Interviewer: The target is a DUF192 domain-containing protein from Spiribacter sp. 2438.

Target sequence: MPEPRGSAVSWRRLKRLTLVSTREPGRSLKVYRARSFQDRLVGLLGTKHPPEANEALMLSPAGSVHTIGMRYPLTLVYLAADWRVLAIHPAIPPGRVIRAPRGAGHCLEMNPAPVWCPTAGEQLQEAMTPP

Starting minibinder: MEEERERLREYLEDVLSRGGRAVLLIGIANEEDLASAESVLAFVEREFPGIEVRYYDFRMTEDEQVRVFEDFAELPAQ

Folding the sequences together gives this model.
């Protein structure tokens, strides 16, 4: 009975992929990918808890992102289309606007205190397992 | 599509139930989003007339996008 979420339709039903660090073996994120317009529009809005510390919601594609209406802080990580880390905004409180860096293709919305956070300039890679 | 719309509907109902400013910000990342944005606008206008819709898109300069957000950015008292 998957009812206790802040939403009747959980964002964890989105297609999942794993992004891994090419710099630090063993470092990975469980990523739920929002591709459709409405999934990207809604994102994490209306939820009461952030993603788990090893999870992310990824907006693909992504432009500037806002935290208006959020109930908790988020760490935001912008990626180029090829998974290169462009910018990191740790623990952004609700009610903020973050401009997309030039070249942004995706944005990860993460726990404000993740188990592992990518670093700017780092190349991430999708795990080789097909979806 | 209806499942995706259910998440949006649930969020909008929650926003209206809280009172205060009821604005939906729509980000348009590319030209492919334009038709979807129009569909969402029509849905919101039809079923949630009390919600104001504002948008920002890929055609705007960074300064223009910031201006869209200026009236909404409240400090962390939320």
């Amino acid at each position: 009975m998957p009812e206790p979420r802040g939403s009747a339709v959980s964002w964890r039903r989105l297609k999942r992929l794993t992004l891994v660090s090419t710099r630090e073996p063993g470092r990975s994120l469980k990523v739920y990918r929002a591709r459709s317009f409405q999934d990207r529009l809604v994102g994490l809005l209306g939820t009461k808890h952030p993603p788990e510390a090893n999870e992310a919601l990824m907006l693909s594609p992504a432009g500037s992102v806002h935290t208006i209406g959020m109930r908790y802080p988020l760490t935001l990580v912008y990626l180029a289309a090829d998974w290169r880390v462009l910018a990191i905004h740790p623990a952004i409180p609700p009610g903020r606007v973050i401009r997309a860096p030039r070249g942004a293709g995706h944005c990860l919305e993460m726990n404000p205190a993740p188990v592992w956070c990518p670093t700017a300039g780092e190349q991430l890679q999708e795990a080789m397992t097909p979806p | 599509m209806e499942e995706e719309r259910e998440r949006l509907r649930e969020y909008l109902e929650d926003v209206l139930s809280r009172g205060g400013r009821a604005v939906l910000l729509i980000g348009i990342a590319n030209e492919e989003d334009l038709a979807s944005a129009e569909s969402v606008l029509a849905f919101v206008e039809r079923e949630f007339p009390g919600i104001e819709v504002r948008y920002y898109d890929f055609r705007m300069t960074e300064d223009e996008q910031v201006r869209v957000f200026e009236d909404f950015a409240e400090l962390p008292a939320q």

Designer: All structures and binding outcomes here are computed predictions, with no affinity measurements behind them.

Interviewer: Could E6Q, Y11R and V66Y cost the binder some of its predicted grip?

Designer: Yes, the predicted grip loosens, and no reliable binding mode emerges. Binder Tyr11 rests against target Leu45 and Gly46, a nonpolar patch that arginine may suit poorly. Glu6 and Val66 contribute little contact, but their edits could share the blame.

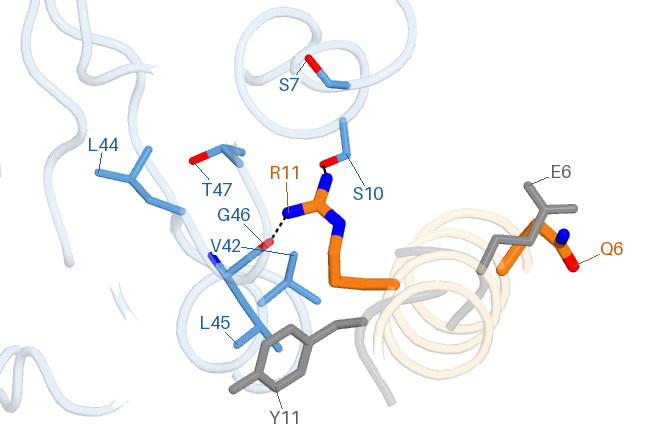
Y11R and E6Q near target Ser7, Leu45 and Gly46, with old side chains gray, new ones orange and target residues blue. The close-ups each come from a single predicted structure, whose polar contacts are dashed; the text counts only contacts that most of the models share.

Interviewer: Relative to the parent, our best design so far, would I28K, S36A and A73K be expected to raise or lower binding?

Designer: Neither; predicted binding is about unchanged. Binder Ala36 meets target Phe37 as serine does, so the hydroxyl seems dispensable. Lys28, like isoleucine, only grazes that ring. Lys73 reaches target Ile68 without a net benefit.

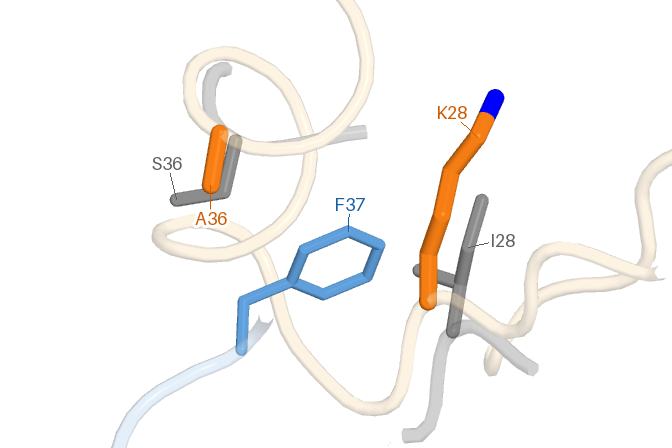
S36A and I28K beside target Phe37.

Interviewer: Does the L75Q design outperform the parent?

Designer: No, it is predicted to underperform. Neither side chain holds the target. Binder Arg5 loses a backbone hydrogen bond to target Gln38, and binder Glu10 stops nestling against target Ala8, but the contacts offer no direct explanation.

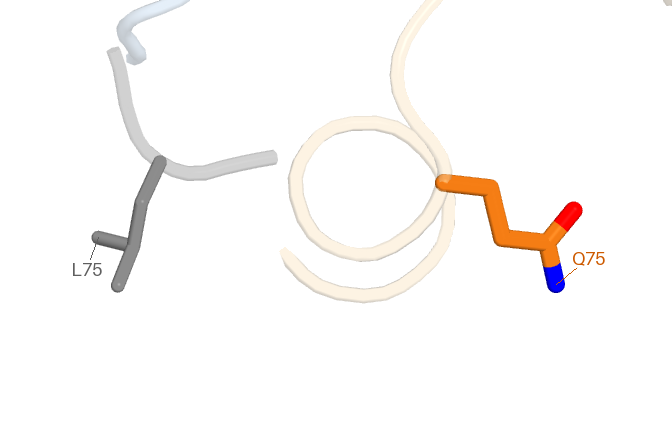
L75Q, with the old binder laid onto the new pose and no target residue close enough to draw.

Interviewer: Would E6I with S36T hurt the modelled grip?

Designer: No, modelled binding holds steady. Binder Thr36 keeps the contact with target Phe37, while Ile6 gives up only a faint touch on target Val9. The same Arg5 and Glu10 contacts vanish here, so they probably don't explain L75Q.

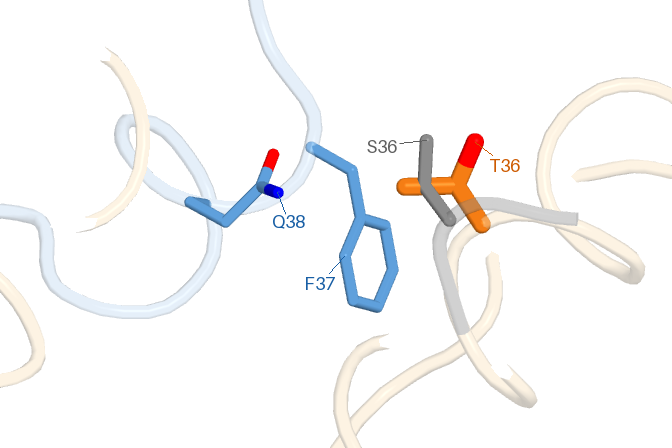
S36T near target Phe37 and Gln38.

Interviewer: Could Y11F, D33E and V40K cost some grip in the prediction?

Designer: Yes, the predicted grip loosens sharply, leaving no trustworthy pose. In the parent, binder Asp33 and Val40 both lie against target Phe37, and Asp33 forms a salt bridge with target Arg40. A long, charged lysine may disrupt that fit, though lengthening the acid or removing Tyr11's hydroxyl could also matter.

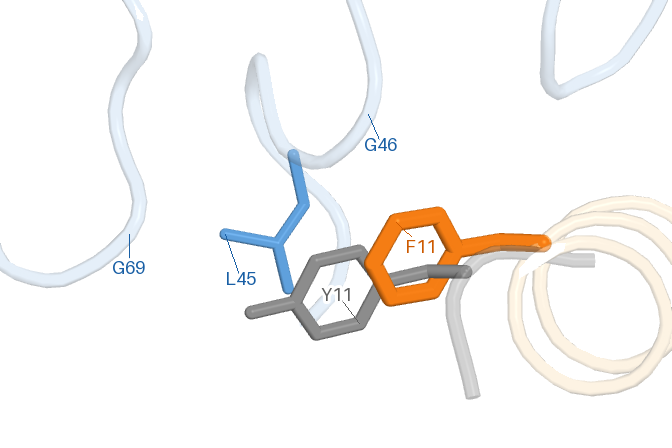
Y11F near target Leu45, Gly46 and Gly69.

Interviewer: Would L8K with L75F be expected to raise or lower binding?

Designer: Lower it greatly, by prediction, and the binder's placement becomes uncertain. Binder Leu8 sits against target Leu41 and Val42, where burying a charge would probably be costly. Position 75 has looked sensitive too, so I can't separate them.

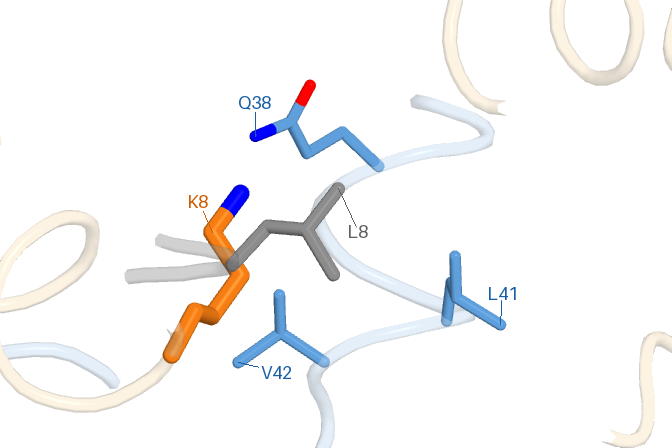
L8K beside target Gln38, Leu41 and Val42.

Interviewer: Does E62R outperform the parent?

Designer: No, they are predicted to perform alike. Binder Arg62 lies alongside target Arg99, which the glutamate only skims. Extra contact may be offset by like charges, or by the lost salt bridge between binder Asp14 and target Arg71.

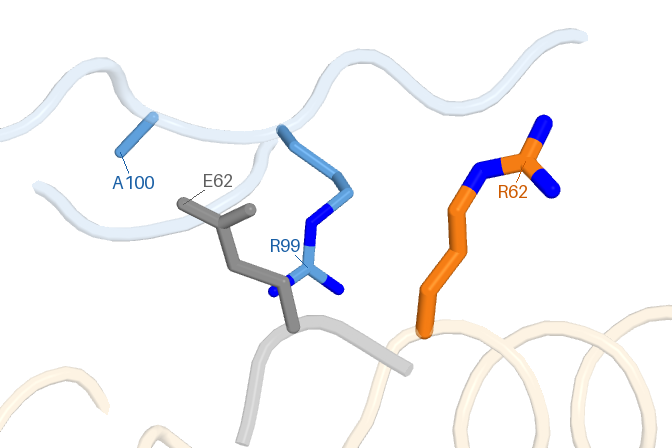
E62R near target Arg99 and Ala100.

Interviewer: Would R7V with D63E hurt the computed grip?

Designer: Yes, predicted binding weakens, with no dependable pose. Binder Arg7 lies across target Val9, Trp11 and Val42, pairs with Asp39 and hydrogen-bonds to the Gly43 backbone. Valine lacks that reach and charge, making it a likelier cause than the edit at Asp63, which has no lasting contact.

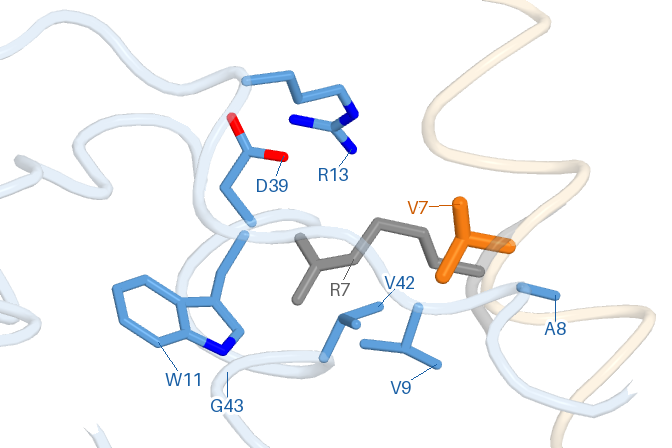
R7V among target Val9, Trp11, Asp39, Val42 and Gly43.

Interviewer: Could D14S, L25H and A37G cost some of the modelled grip?

Designer: No, the predicted grip stays about as before. Binder Ser14 gives up the salt bridge to target Arg71, His25 keeps leucine's contact with target His66, and Gly37 retains little contact with target Phe37. Binder Ile28 and Phe69 settle against Phe37 and His66 respectively, perhaps compensating.

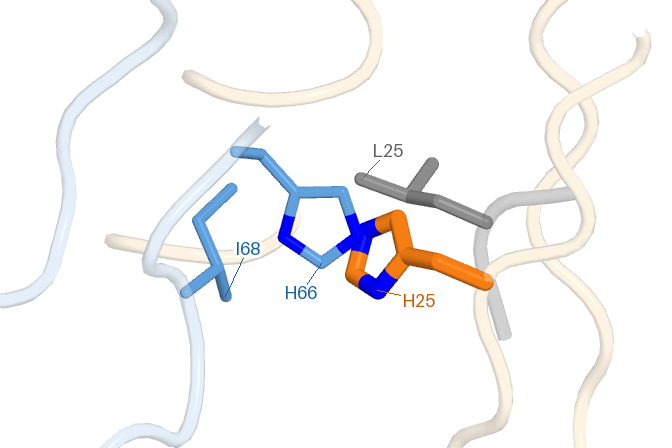
L25H near target His66 and Ile68.

Interviewer: Is R7L alone predicted to raise or lower binding?

Designer: It is predicted to lower it, and the binder can't be placed with confidence. This isolates position 7. Leucine offers nonpolar surface but, like valine, no side-chain salt bridge or hydrogen bond, suggesting that arginine's charged tip matters.

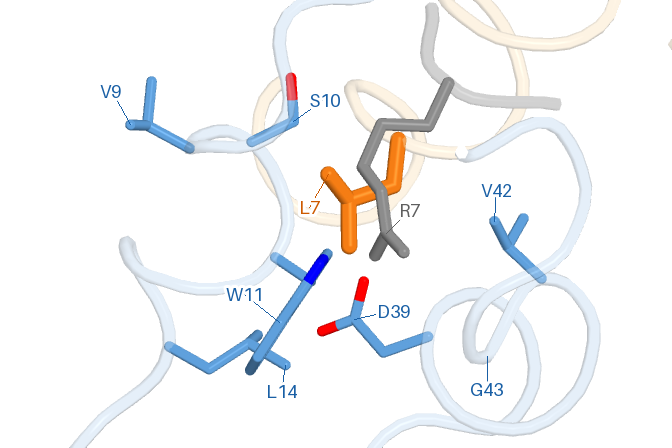
R7L among target Val9, Trp11, Asp39, Val42 and Gly43.

Interviewer: Does E10A with I26M outperform the parent?

Designer: Yes, by a wide predicted margin, and it becomes the parent. Binder Ala10 sheds glutamate's hydrogen bonds to target Ser7 and Ala8. Met26, on the first strand, meets target Phe37 and Leu41 just as isoleucine does. Binder Leu24 gains contact with Leu41 while Leu8 loses it. Flexible methionine may fit better, or alanine may steady the first helix; the contacts don't decide it.

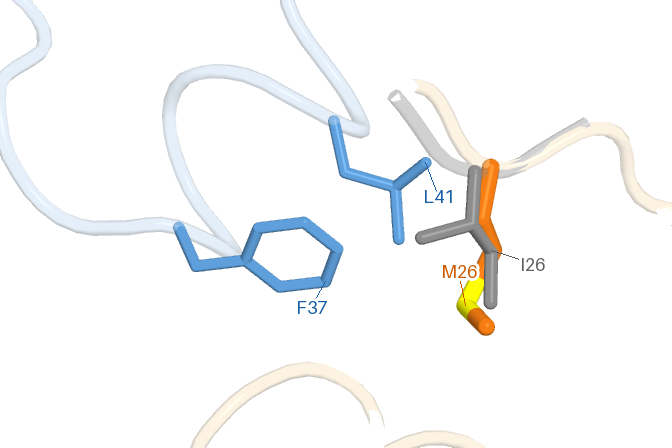
I26M beside target Phe37 and Leu41.

Interviewer: Would L8K with L25R be expected to hurt the grip?

Designer: Yes, predicted binding weakens severely, without a credible pose. The parent's Leu8 rests on target Val42, and its Leu25 on target His66. Both edits put charge into these contacts. L8K has now accompanied large losses with different partners, which implicates it without isolating it.

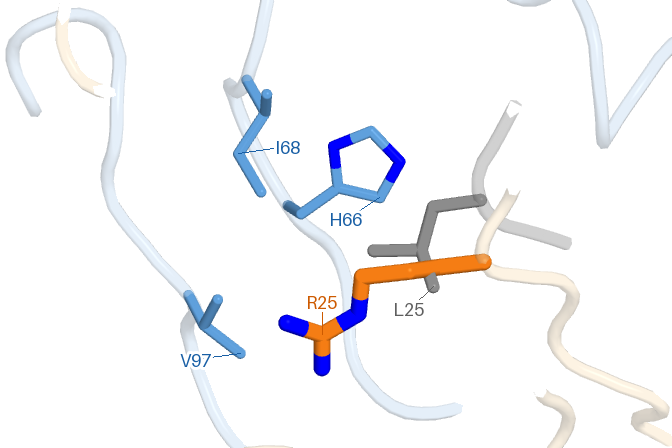
L25R near target His66, Ile68 and Val97.

Interviewer: Could D14E, M26I and Q65R cost some of the computed grip?

Designer: Yes, a great deal in the prediction. Binder Glu14 keeps the salt bridge to target Arg71, and Ile26 still meets target Phe37 and Leu41. Binder Arg65 brings positive charge near target Arg99, although binder Glu62 now pairs with that residue. Either repulsion or undoing the methionine could explain the drop.

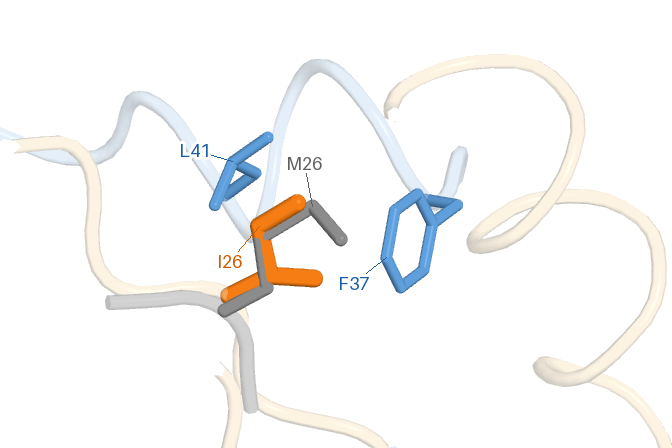
M26I beside target Phe37 and Leu41.

Interviewer: Would S36D, S39D and P76A be expected to raise or lower binding?

Designer: They are expected to raise it, so this becomes the parent. Binder Asp36 stays against target Phe37, binder Asp39 makes no lasting contact, and Ala76 brushes target Ile68. Binder Glu4 and Leu8 gain contacts with target Gln38. Added negative charge may suit this arginine-rich target, or removing proline may ease the third helix, but no edit is isolated.

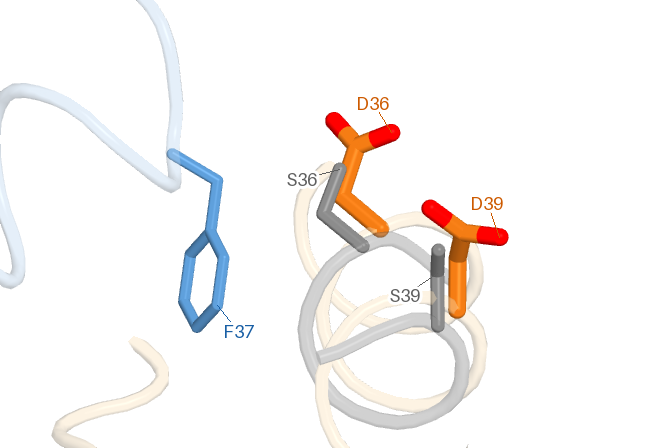
S36D and S39D near target Phe37.

Interviewer: Does G27M outperform the parent?

Designer: Yes, it is predicted to, and it becomes the parent. Binder Gly27 only grazes target Phe37, whereas methionine also lightly reaches Leu41, Ser64 and His66. Binder Phe69 and Phe72 close onto His66 as Leu25 leaves it, and Met26 loses target Leu41. I infer that the side chain fills a gap and rearranges its neighbours.

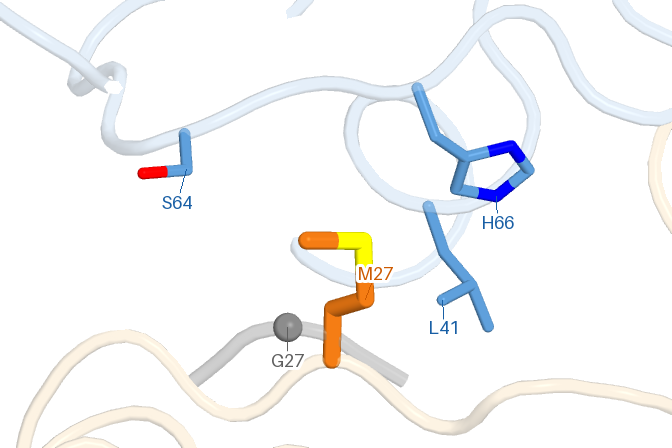
G27M near target Leu41, Ser64 and His66.

Interviewer: Would E3D with V40P hurt the modelled grip?

Designer: Yes, predicted binding weakens greatly, and the pose shifts. The shorter binder Asp3 loses glutamate's salt bridge to target Arg13. Pro40 keeps target Phe37 but loses Gln38, and may distort the second helix. Hydrogen bonds from binder Glu4 and Arg5 to Gln38 also disappear. Either edit could be responsible.

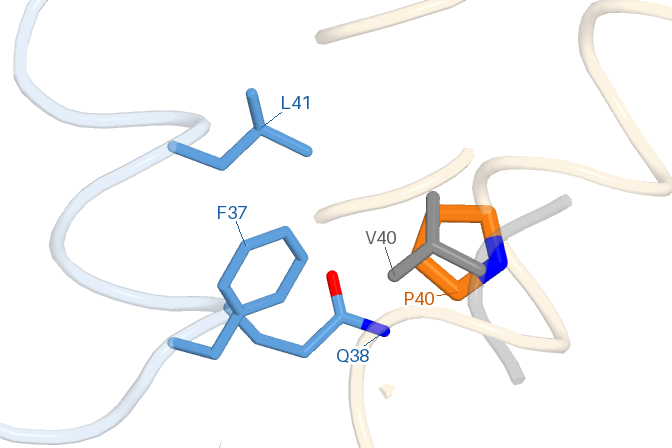
V40P near target Phe37, Gln38 and Leu41.

Interviewer: Could E6N with A29M cost some of the predicted grip?

Designer: Yes, the modelled grip loosens. Binder Asn6 skims target Val9 as glutamate does. In a binder loop, Met29 trades alanine's faint touch on target Arg40 for contact with target Gly63. The contacts don't explain the decline.

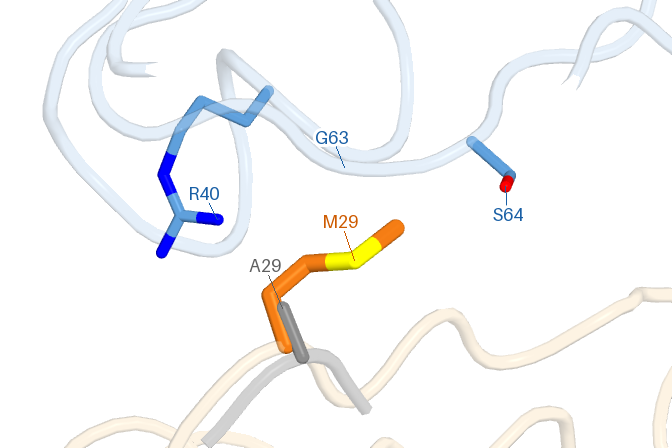
A29M near target Arg40, Gly63 and Ser64.

Interviewer: Which design comes out best overall?

Designer: The one carrying E10A, I26M, G27M, S36D, S39D and P76A. It is predicted to bind far better than the start, with a confidently modelled interface.

Its sequence is: MEEERERLRAYLEDVLSRGGRAVLLMMIANEEDLADAEDVLAFVEREFPGIEVRYYDFRMTEDEQVRVFEDFAELAAQ

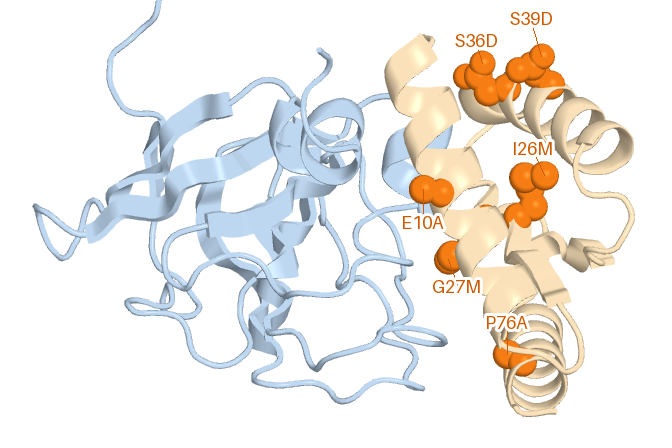
The final complex, with the target pale blue, the binder pale orange and side chains that differ from the start as orange spheres.

Interviewer: What does this target want from a binder?

Designer: The predictions favor nonpolar cover for the target's helix from Phe37 to Val42, with polar partners around it. On the binder's first helix, keep Arg7 for target Asp39, the best-supported charge. Leu8 and Tyr11 cover target Val42 and Leu45, Glu4 and Arg5 hydrogen-bond to target Gln38, and Glu3 reaches target Arg13.

Around target Phe37, they favor binder Met26, Val40 and Asp33, which also pairs with target Arg40. Position 36 accepts several small side chains, and position 27 prefers methionine to glycine. Binder Phe69 and Phe72 supply aromatic cover for target His66, Ile68 and Val97, though neither is varied here.

Avoid valine or leucine at binder position 7 and glutamine at 75. With less certainty, since these edits come in groups, avoid positive charge at 8, 11, 25, 40 and 65, and proline at 40.